The target is a nuclear transport factor 2 family protein from Sphingobacteriaceae. Its binding site joins a helical surface to a neighboring strand and an acidic loop, and the binder was an 85-residue minibinder. All structures here were generated by a model, and all effects on binding were predicted from those structures rather than measured.

Target sequence: MKTTEINIQTQEILNEFYKNVSEKNANSIISLLSEDIDWYIVKSARLPWTGKQTEKSAIHKALQLLFDAHVDGDDELTPDHIFIDGYEAAVFGTMSRKVKMTGKRFTTTFCQRFTIKEGKITKFLMLEDTPEIEKAF

Starting binder sequence: QLFVVLTFIFAYIRKGKLYYVFYIERPDGSVVEVTILANSPKIEKLLKKLQRLRRELVRAKGNPKKRRKIEKKIEKVVKKLLKLQ

Folding the sequences together gives this model.
């Protein structure tokens, strides 16, 4: 398969990931992940869905915690640049969510790295401005 | 007129809603950004068809007749997407 075709396939998987996130569908997100998934969101004791996970069941629980903590219908995830190099992708953008417990909104830049293998996400890394997010909690 | 979907069909989320953005090149070389609100299964099916047609277009490199046929199919999908907005 040529690099250009691989790039389009990687883009399709990213689009499906974002669709599943928009629907807050933890089961559908998990279905995109490989069994040997390397999942990491920068760890914060104040944000219980964060940290390293290698088990889909743990990722499912983390996603439910994340979705339950924020006001429905009010999320902003806006990529401003996407780099795709075959089976690797990096997404840079801005994310904003309203926290249920406090009613406060945070806005952060973010970066995500995806690695695709055999049609599944084998690596997901999310970097964000954690101190900024914590201010809303 | 024939449309060419260039690159960067990407998704973003605004107020909890999913949007797709892609770019169309016109025959005069100008580029137009198209944003589609993904609010129905019909739109999702059309977007999947668009991506499949993009892959077919890549595979048809060096075959001008086949590329023109695929580009016409892409144009029909884009027009249908715009009508559903």
């Amino acid at each position: 398969m040529k690099t250009t075709e691989i790039n389009i396939q990687t883009q399709e998987i990213l689009n499906e990931f974002y669709k599943n996130v928009s629907e807050k569908n933890a089961n559908s997100i998990i279905s995109l992940l490989s069994e040997d998934i390397d999942w990491y969101i920068v760890k914060s004791a104040r944000l219980p869905w964060t940290g390293k996970q290698t088990e889909k069941s743990a990722i499912h629980k983390a996603l439910q915690l994340l979705f339950d903590a924020h006001v429905d219908g009010d999320d902003e995830l806006t990529p401003d640049h996407i780099f795709i190099d075959g089976y690797e992708a990096a997404v840079f953008g801005t994310m904003s969510r309203k926290v249920k417990m406090t009613g406060k909104r945070f806005t952060t830049t973010f970066c995500q790295r995806f690695t695709i293998k055999e049609g599944k996400i084998t690596k997901f890394l999310m970097l964000e401005d954690t101190p900024e997010i914590e201010k809303a909690f | 007129q024939l449309f060419v979907v260039l690159t960067f069909i990407f998704a973003y989320i605004r107020k909890g809603k999913l949007y797709y953005v892609f770019y169309i090149e016109r025959p005069d070389g100008s580029v137009v950004e198209v944003t589609i609100l993904a609010n129905s299964p019909k739109i999702e099916k059309l977007l999947k068809k668009l991506q499949r047609l993009r892959r077919e277009l890549v595979r048809a490199k060096g075959n001008p007749k086949k590329r023109r046929k695929i580009e016409k199919k892409i144009e029909k999908v884009v027009k249908k997407l715009l009508k559903l907005q």

The helical part of the site ran from target T4 to E23, the loop included G73, D74 and D75, and the strand carried E76 through P79 and I82. The binder laid its first strand and the following turn along this edge, while its second strand and its helix met the helical surface. Each step below mutated the running best, initially the starting design.

Step 1 introduced K15E, and the modeled complex suggested looser binding than in the running best. Binder K15, in the turn, had hydrogen-bonded through its backbone to target D75 and E76. Glutamate kept those bonds but placed a negative charge close to E76, so repulsion from this acidic patch was a likely cause. Lysine was retained.

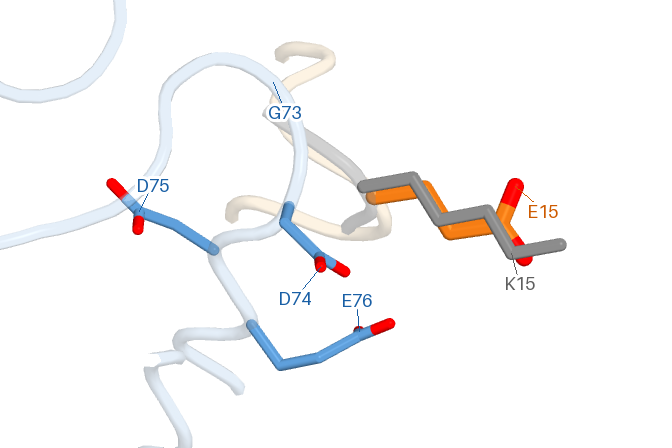
K15E beside target G73, D74, D75 and E76, with the old side chain gray, the new one orange and the target's residues blue. Here and below, any dashes link polar atoms that lie close in one sampled model; the discussion ignores those that don't recur across predictions.

Step 2 made I9M, and by the model's reckoning the variant was a stronger binder than the running best. In the loop before the first strand, isoleucine and methionine formed the same backbone hydrogen bonds to target Q11 and N15, and binder L18 lost its contact with target Y18. The contacts therefore did not explain the gain. I9M was carried forward.

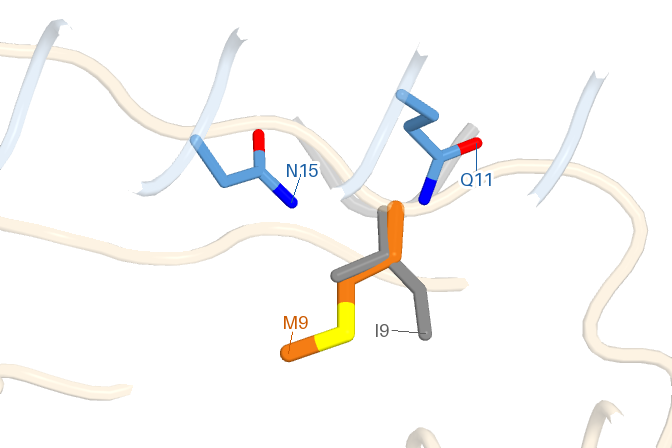
I9M with target Q11 and N15.

In step 3, the Y12F variant was predicted to be about as good a binder as the running best. Binder Y12, on the first strand, only grazed target Y18, L77, T78 and P79, and phenylalanine grazed the same strand residues. The hydroxyl group appeared to contribute little, and the running best was unchanged.

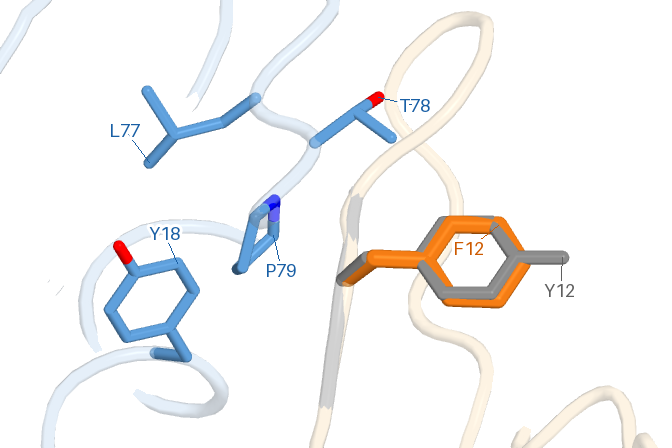
Y12F with target Y18, L77, T78 and P79.

For step 4, the calculations indicated that I13D strongly disfavored complex formation. Binder I13, also on the first strand, had nestled against target V21, S22, D75 and L77 while pairing its backbone with L77. With aspartate, the model could not place the binder reliably. A charged group would plausibly pay heavily for shedding water between V21 and L77, especially beside the acidic D75. I13 stayed.

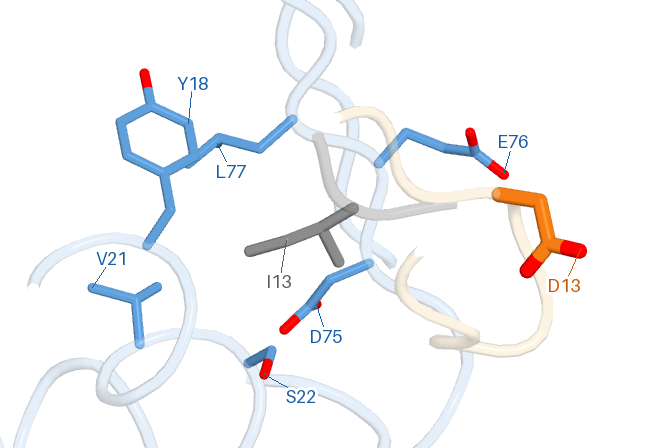
I13D, laid onto the earlier design's pose, with target Y18, V21, S22, D75, E76 and L77.

Step 5 tested I13M, and the predicted binding outlook was strongly negative. Methionine preserved the backbone bond to target L77 and the contacts with S22, D75 and L77, but lost V21. Hydrophobicity alone was evidently insufficient, and the pocket seemed to suit the compact, branched shape of isoleucine. The mutation was dropped.

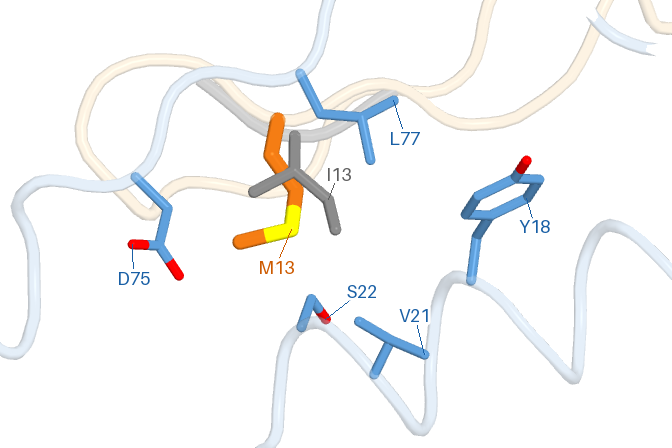
I13M with target Y18, V21, S22, D75 and L77.

Step 6 combined I13T/R55N, which the modeling suggested would loosen binding greatly. No dependable complex emerged. Threonine is branched like isoleucine but smaller and more polar, while asparagine could not reproduce the salt bridge from R55, on the binder's helix, to target E12, and might not reach I8 as arginine had. Either mutation could have been responsible, and neither was kept.

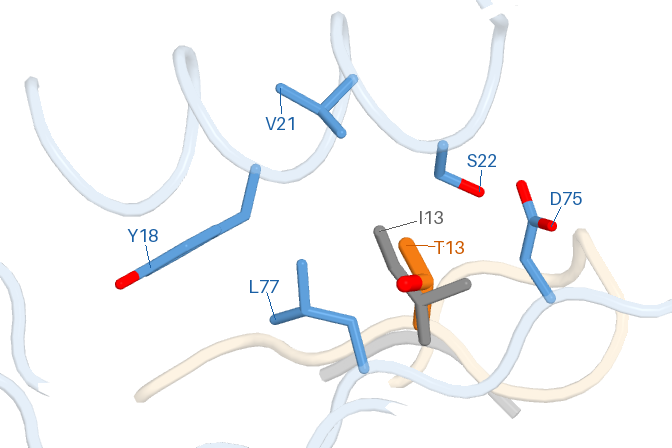
I13T with target Y18, V21, S22, D75 and L77.

Step 7 made M9K, by the model's reckoning a weaker binder than the running best. The backbone bonds from binder position 9 to target Q11 and N15 disappeared, and lysine merely brushed target I82. Binder F8 picked up contacts with Q11 and N15, but binder A11 lost its bond to N15. The charged side chain may have shifted a loop that both isoleucine and methionine had held in place. M9 remained.

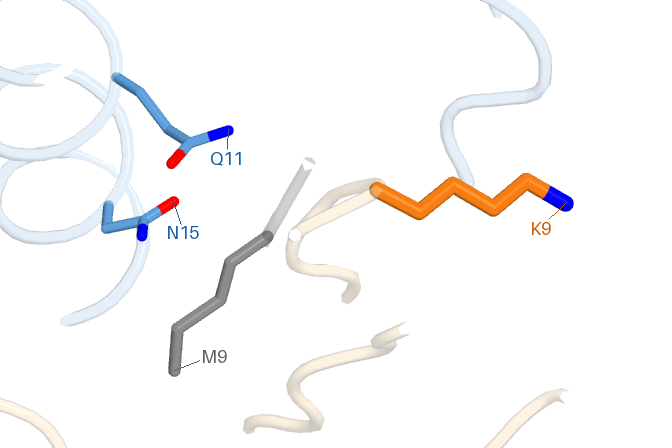
M9K with target Q11 and N15.

In step 8, the L18W/R54I variant was predicted to be a far worse binder than the running best. L18, on the binder's second strand, had rested against target K19 and S22, and R54, on its helix, had contacted target I8 and hydrogen-bonded to Q11. The variant had no trustworthy binding arrangement. Tryptophan may have been too bulky and isoleucine could not supply the hydrogen bond, but the two effects were not separable. Both were discarded.

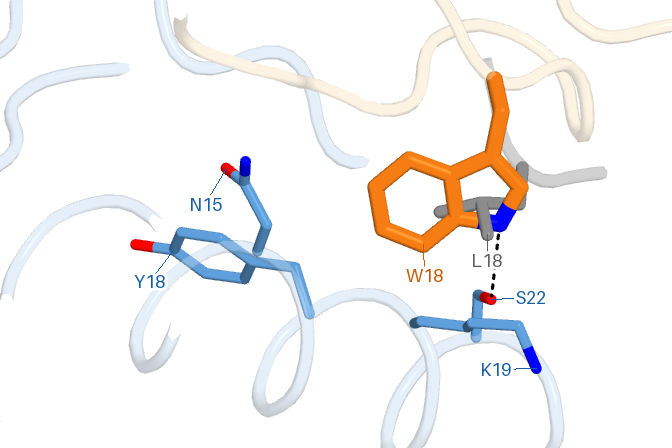
L18W with target N15, Y18, K19 and S22.

For step 9, the calculations indicated that K15E/E44L strongly disfavored association. The model again failed to settle on a complex. The pair repeated the charge reversal beside target E76 and removed an acid on the binder's helix that had lain against target K19. Because K15E alone had been less damaging, E44L probably added to the loss, although it was never tested by itself. The running best stood.

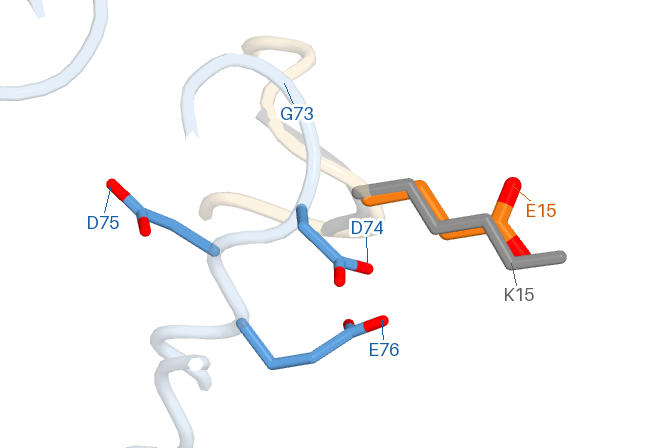
K15E with target G73, D74, D75 and E76.

Step 10 introduced F10Y, and the predicted binding outlook was positive. At this position on the binder's first strand, both rings lay against target I82. Tyrosine preserves the aromatic surface while adding a polar tip, but no new hydrogen bond appeared, so the contacts left the improvement unexplained. F10Y joined I9M in the running best.

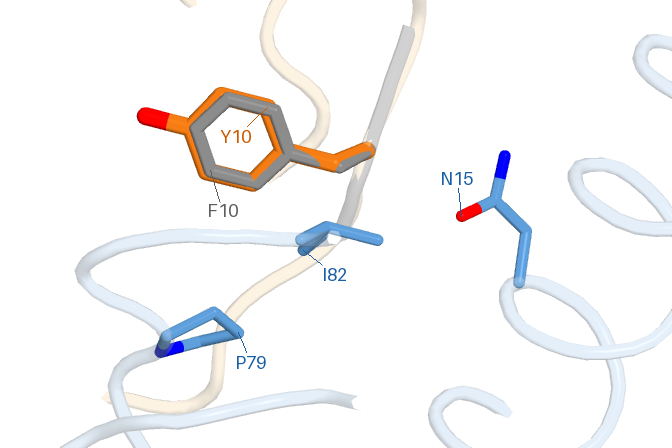
F10Y with target N15, P79 and I82.

Step 11 made R55K, and the modeled complex suggested essentially unchanged binding. Lysine kept the salt bridge to target E12 and the contact with I8, and it also reached E5. Either long, positively charged side chain seemed able to cover the hydrophobic residue and pair with the acid. With no clear gain, R55 was retained.

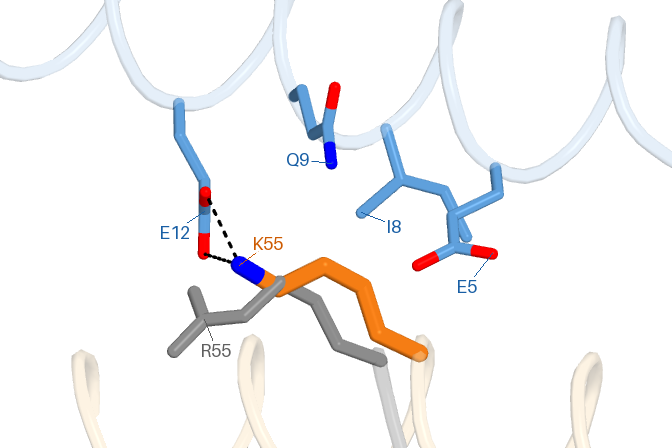
R55K with target E5, I8, Q9 and E12.

Step 12 tested G16M, which the model reckoned a much weaker binder than the running best. Methionine kept glycine's backbone bond to target D75 and added contacts with K24, G73 and D75. However, binder I13 lost its contact with D75, and binder K15 lost its bond to E76. Glycine permits backbone angles that strain other residues, so the larger side chain may have distorted the turn or pushed it outward. G16 stayed.

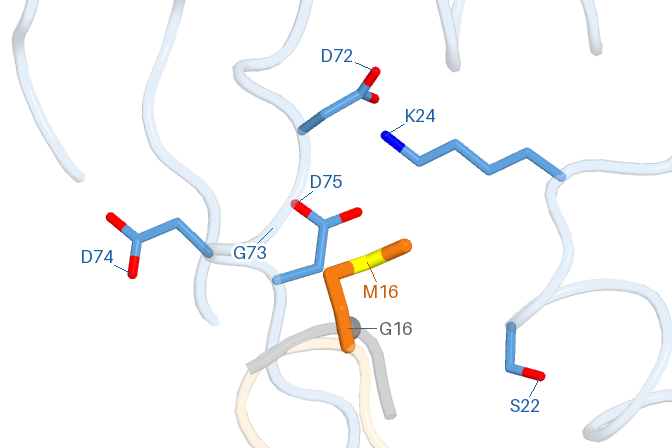
G16M with target S22, K24, D72, G73, D74 and D75.

In step 13, the A11G/R55Y variant was predicted to bind far worse than the running best. Binder A11 had fitted against target N15 and hydrogen-bonded to it through the backbone, whereas glycine lost that bond and made only glancing contacts. Tyrosine at binder position 55 lay against target E5 and I8 but gave up the salt bridge to E12. A more flexible strand and a lost charge pair were both plausible causes, and neither mutation was carried forward.

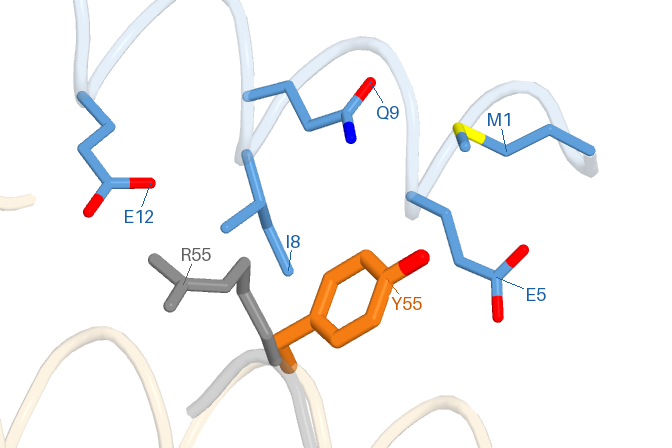
R55Y with target M1, E5, I8, Q9 and E12.

For step 14, the calculations indicated that R14K/R54Q favored complex formation. On the binder's first strand, R14 had leaned against target E76, while lysine only skimmed D75 and E76, though it kept a positive charge near them. Glutamine at binder position 54 lost the hydrogen bond to target Q11 and scarcely reached I8. This thinner set of contacts did not account for the gain, and neither mutation could be credited alone. Both entered the running best.

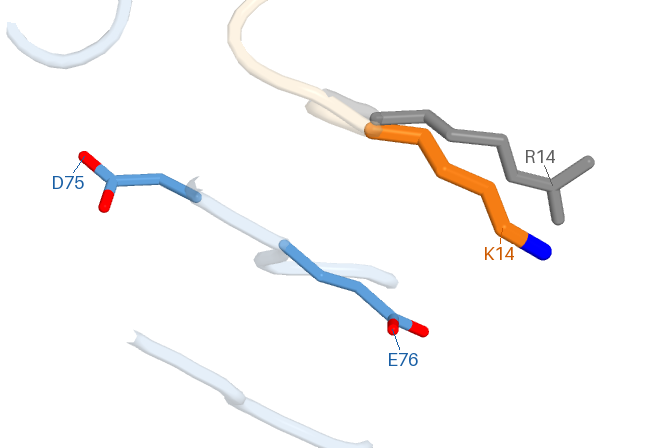
R14K with target D75 and E76.

Step 15 paired E44Y/R55K, and the predicted binding outlook was neutral. Binder E44 had formed a salt bridge with target K19 but also sat near the like-charged E23. Tyrosine exchanged both for a hydrogen bond to target E16 and a contact with K19, while binder K55 maintained the bridge to E12. The gains and losses may have balanced, and the running best was kept.

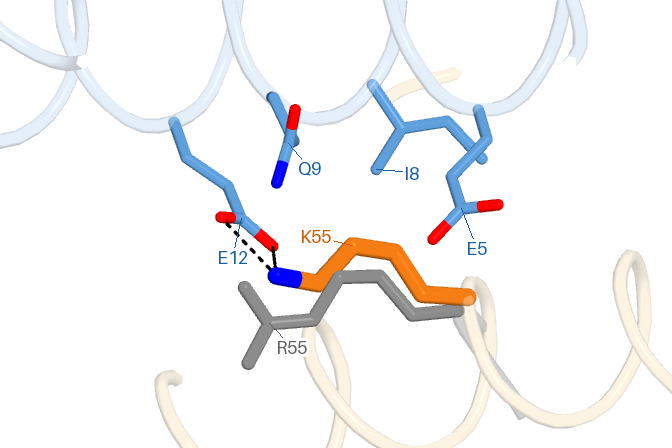
R55K with target E5, I8, Q9 and E12.

Step 16 made Y12F on the updated design, and the modeled complex suggested no real change in binding. Binder Y12 now rested on target T78, whereas phenylalanine lightly touched Y18, L77, T78 and P79. As in step 3, the hydroxyl seemed dispensable, but removing it offered no advantage. Y12 remained.

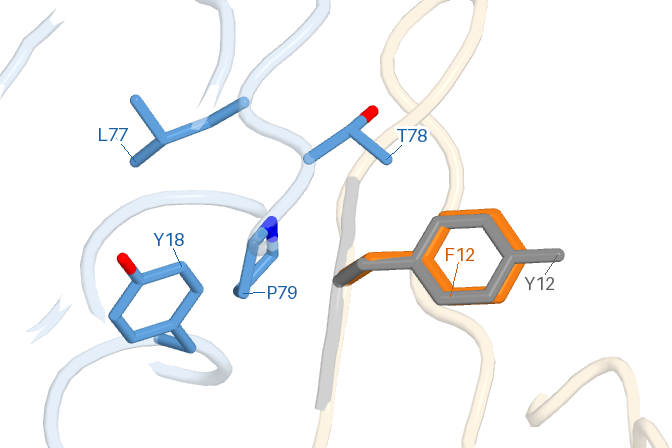
Y12F with target Y18, L77, T78 and P79.

The best design overall carried I9M/F10Y/R14K/R54Q. It was predicted to bind far better than the starting design, and its interface was modeled with confidence.

Final binder sequence: QLFVVLTFMYAYIKKGKLYYVFYIERPDGSVVEVTILANSPKIEKLLKKLQRLQRELVRAKGNPKKRRKIEKKIEKVVKKLLKLQ

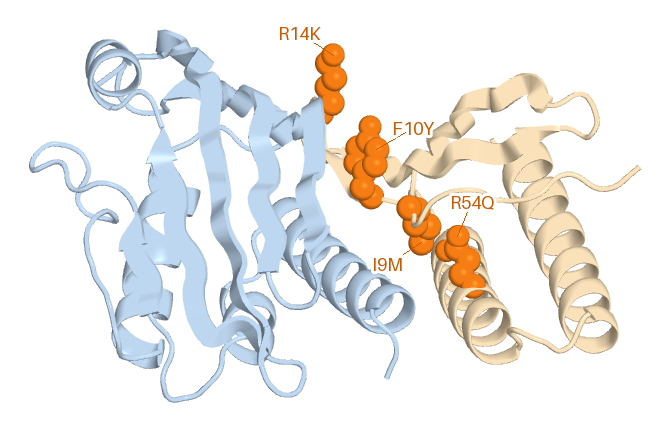
The whole final complex, with the target pale blue, the binder pale orange and the side chains that differ from the start as orange spheres.

For this target, the predictions favored a binder strand and turn whose backbone paired with target L77 and D75, anchored by isoleucine at binder position 13 among target Y18, V21, S22 and L77. They favored glycine at binder position 16 and lysine over glutamate at 15, beside the acidic loop. Methionine was preferred at binder position 9, with its backbone bonded to target N15, and tyrosine at 10, against target P79 and I82. Either aromatic residue tested served at 12.

Along the target's helical surface, the predictions supported arginine or lysine at binder position 55, covering target I8 and pairing with E12, while binder R59 paired with target E5. Binder K14 and Q54 were favored as a pair, and E44 could give way to tyrosine alongside R55K. The case for keeping binder A11 and L18 was less certain, since they were changed only in double mutants. The clearest changes to avoid were replacing binder I13, even with another hydrophobic residue such as methionine, adding bulk at 16, and placing an acid at 15 or a lysine at 9.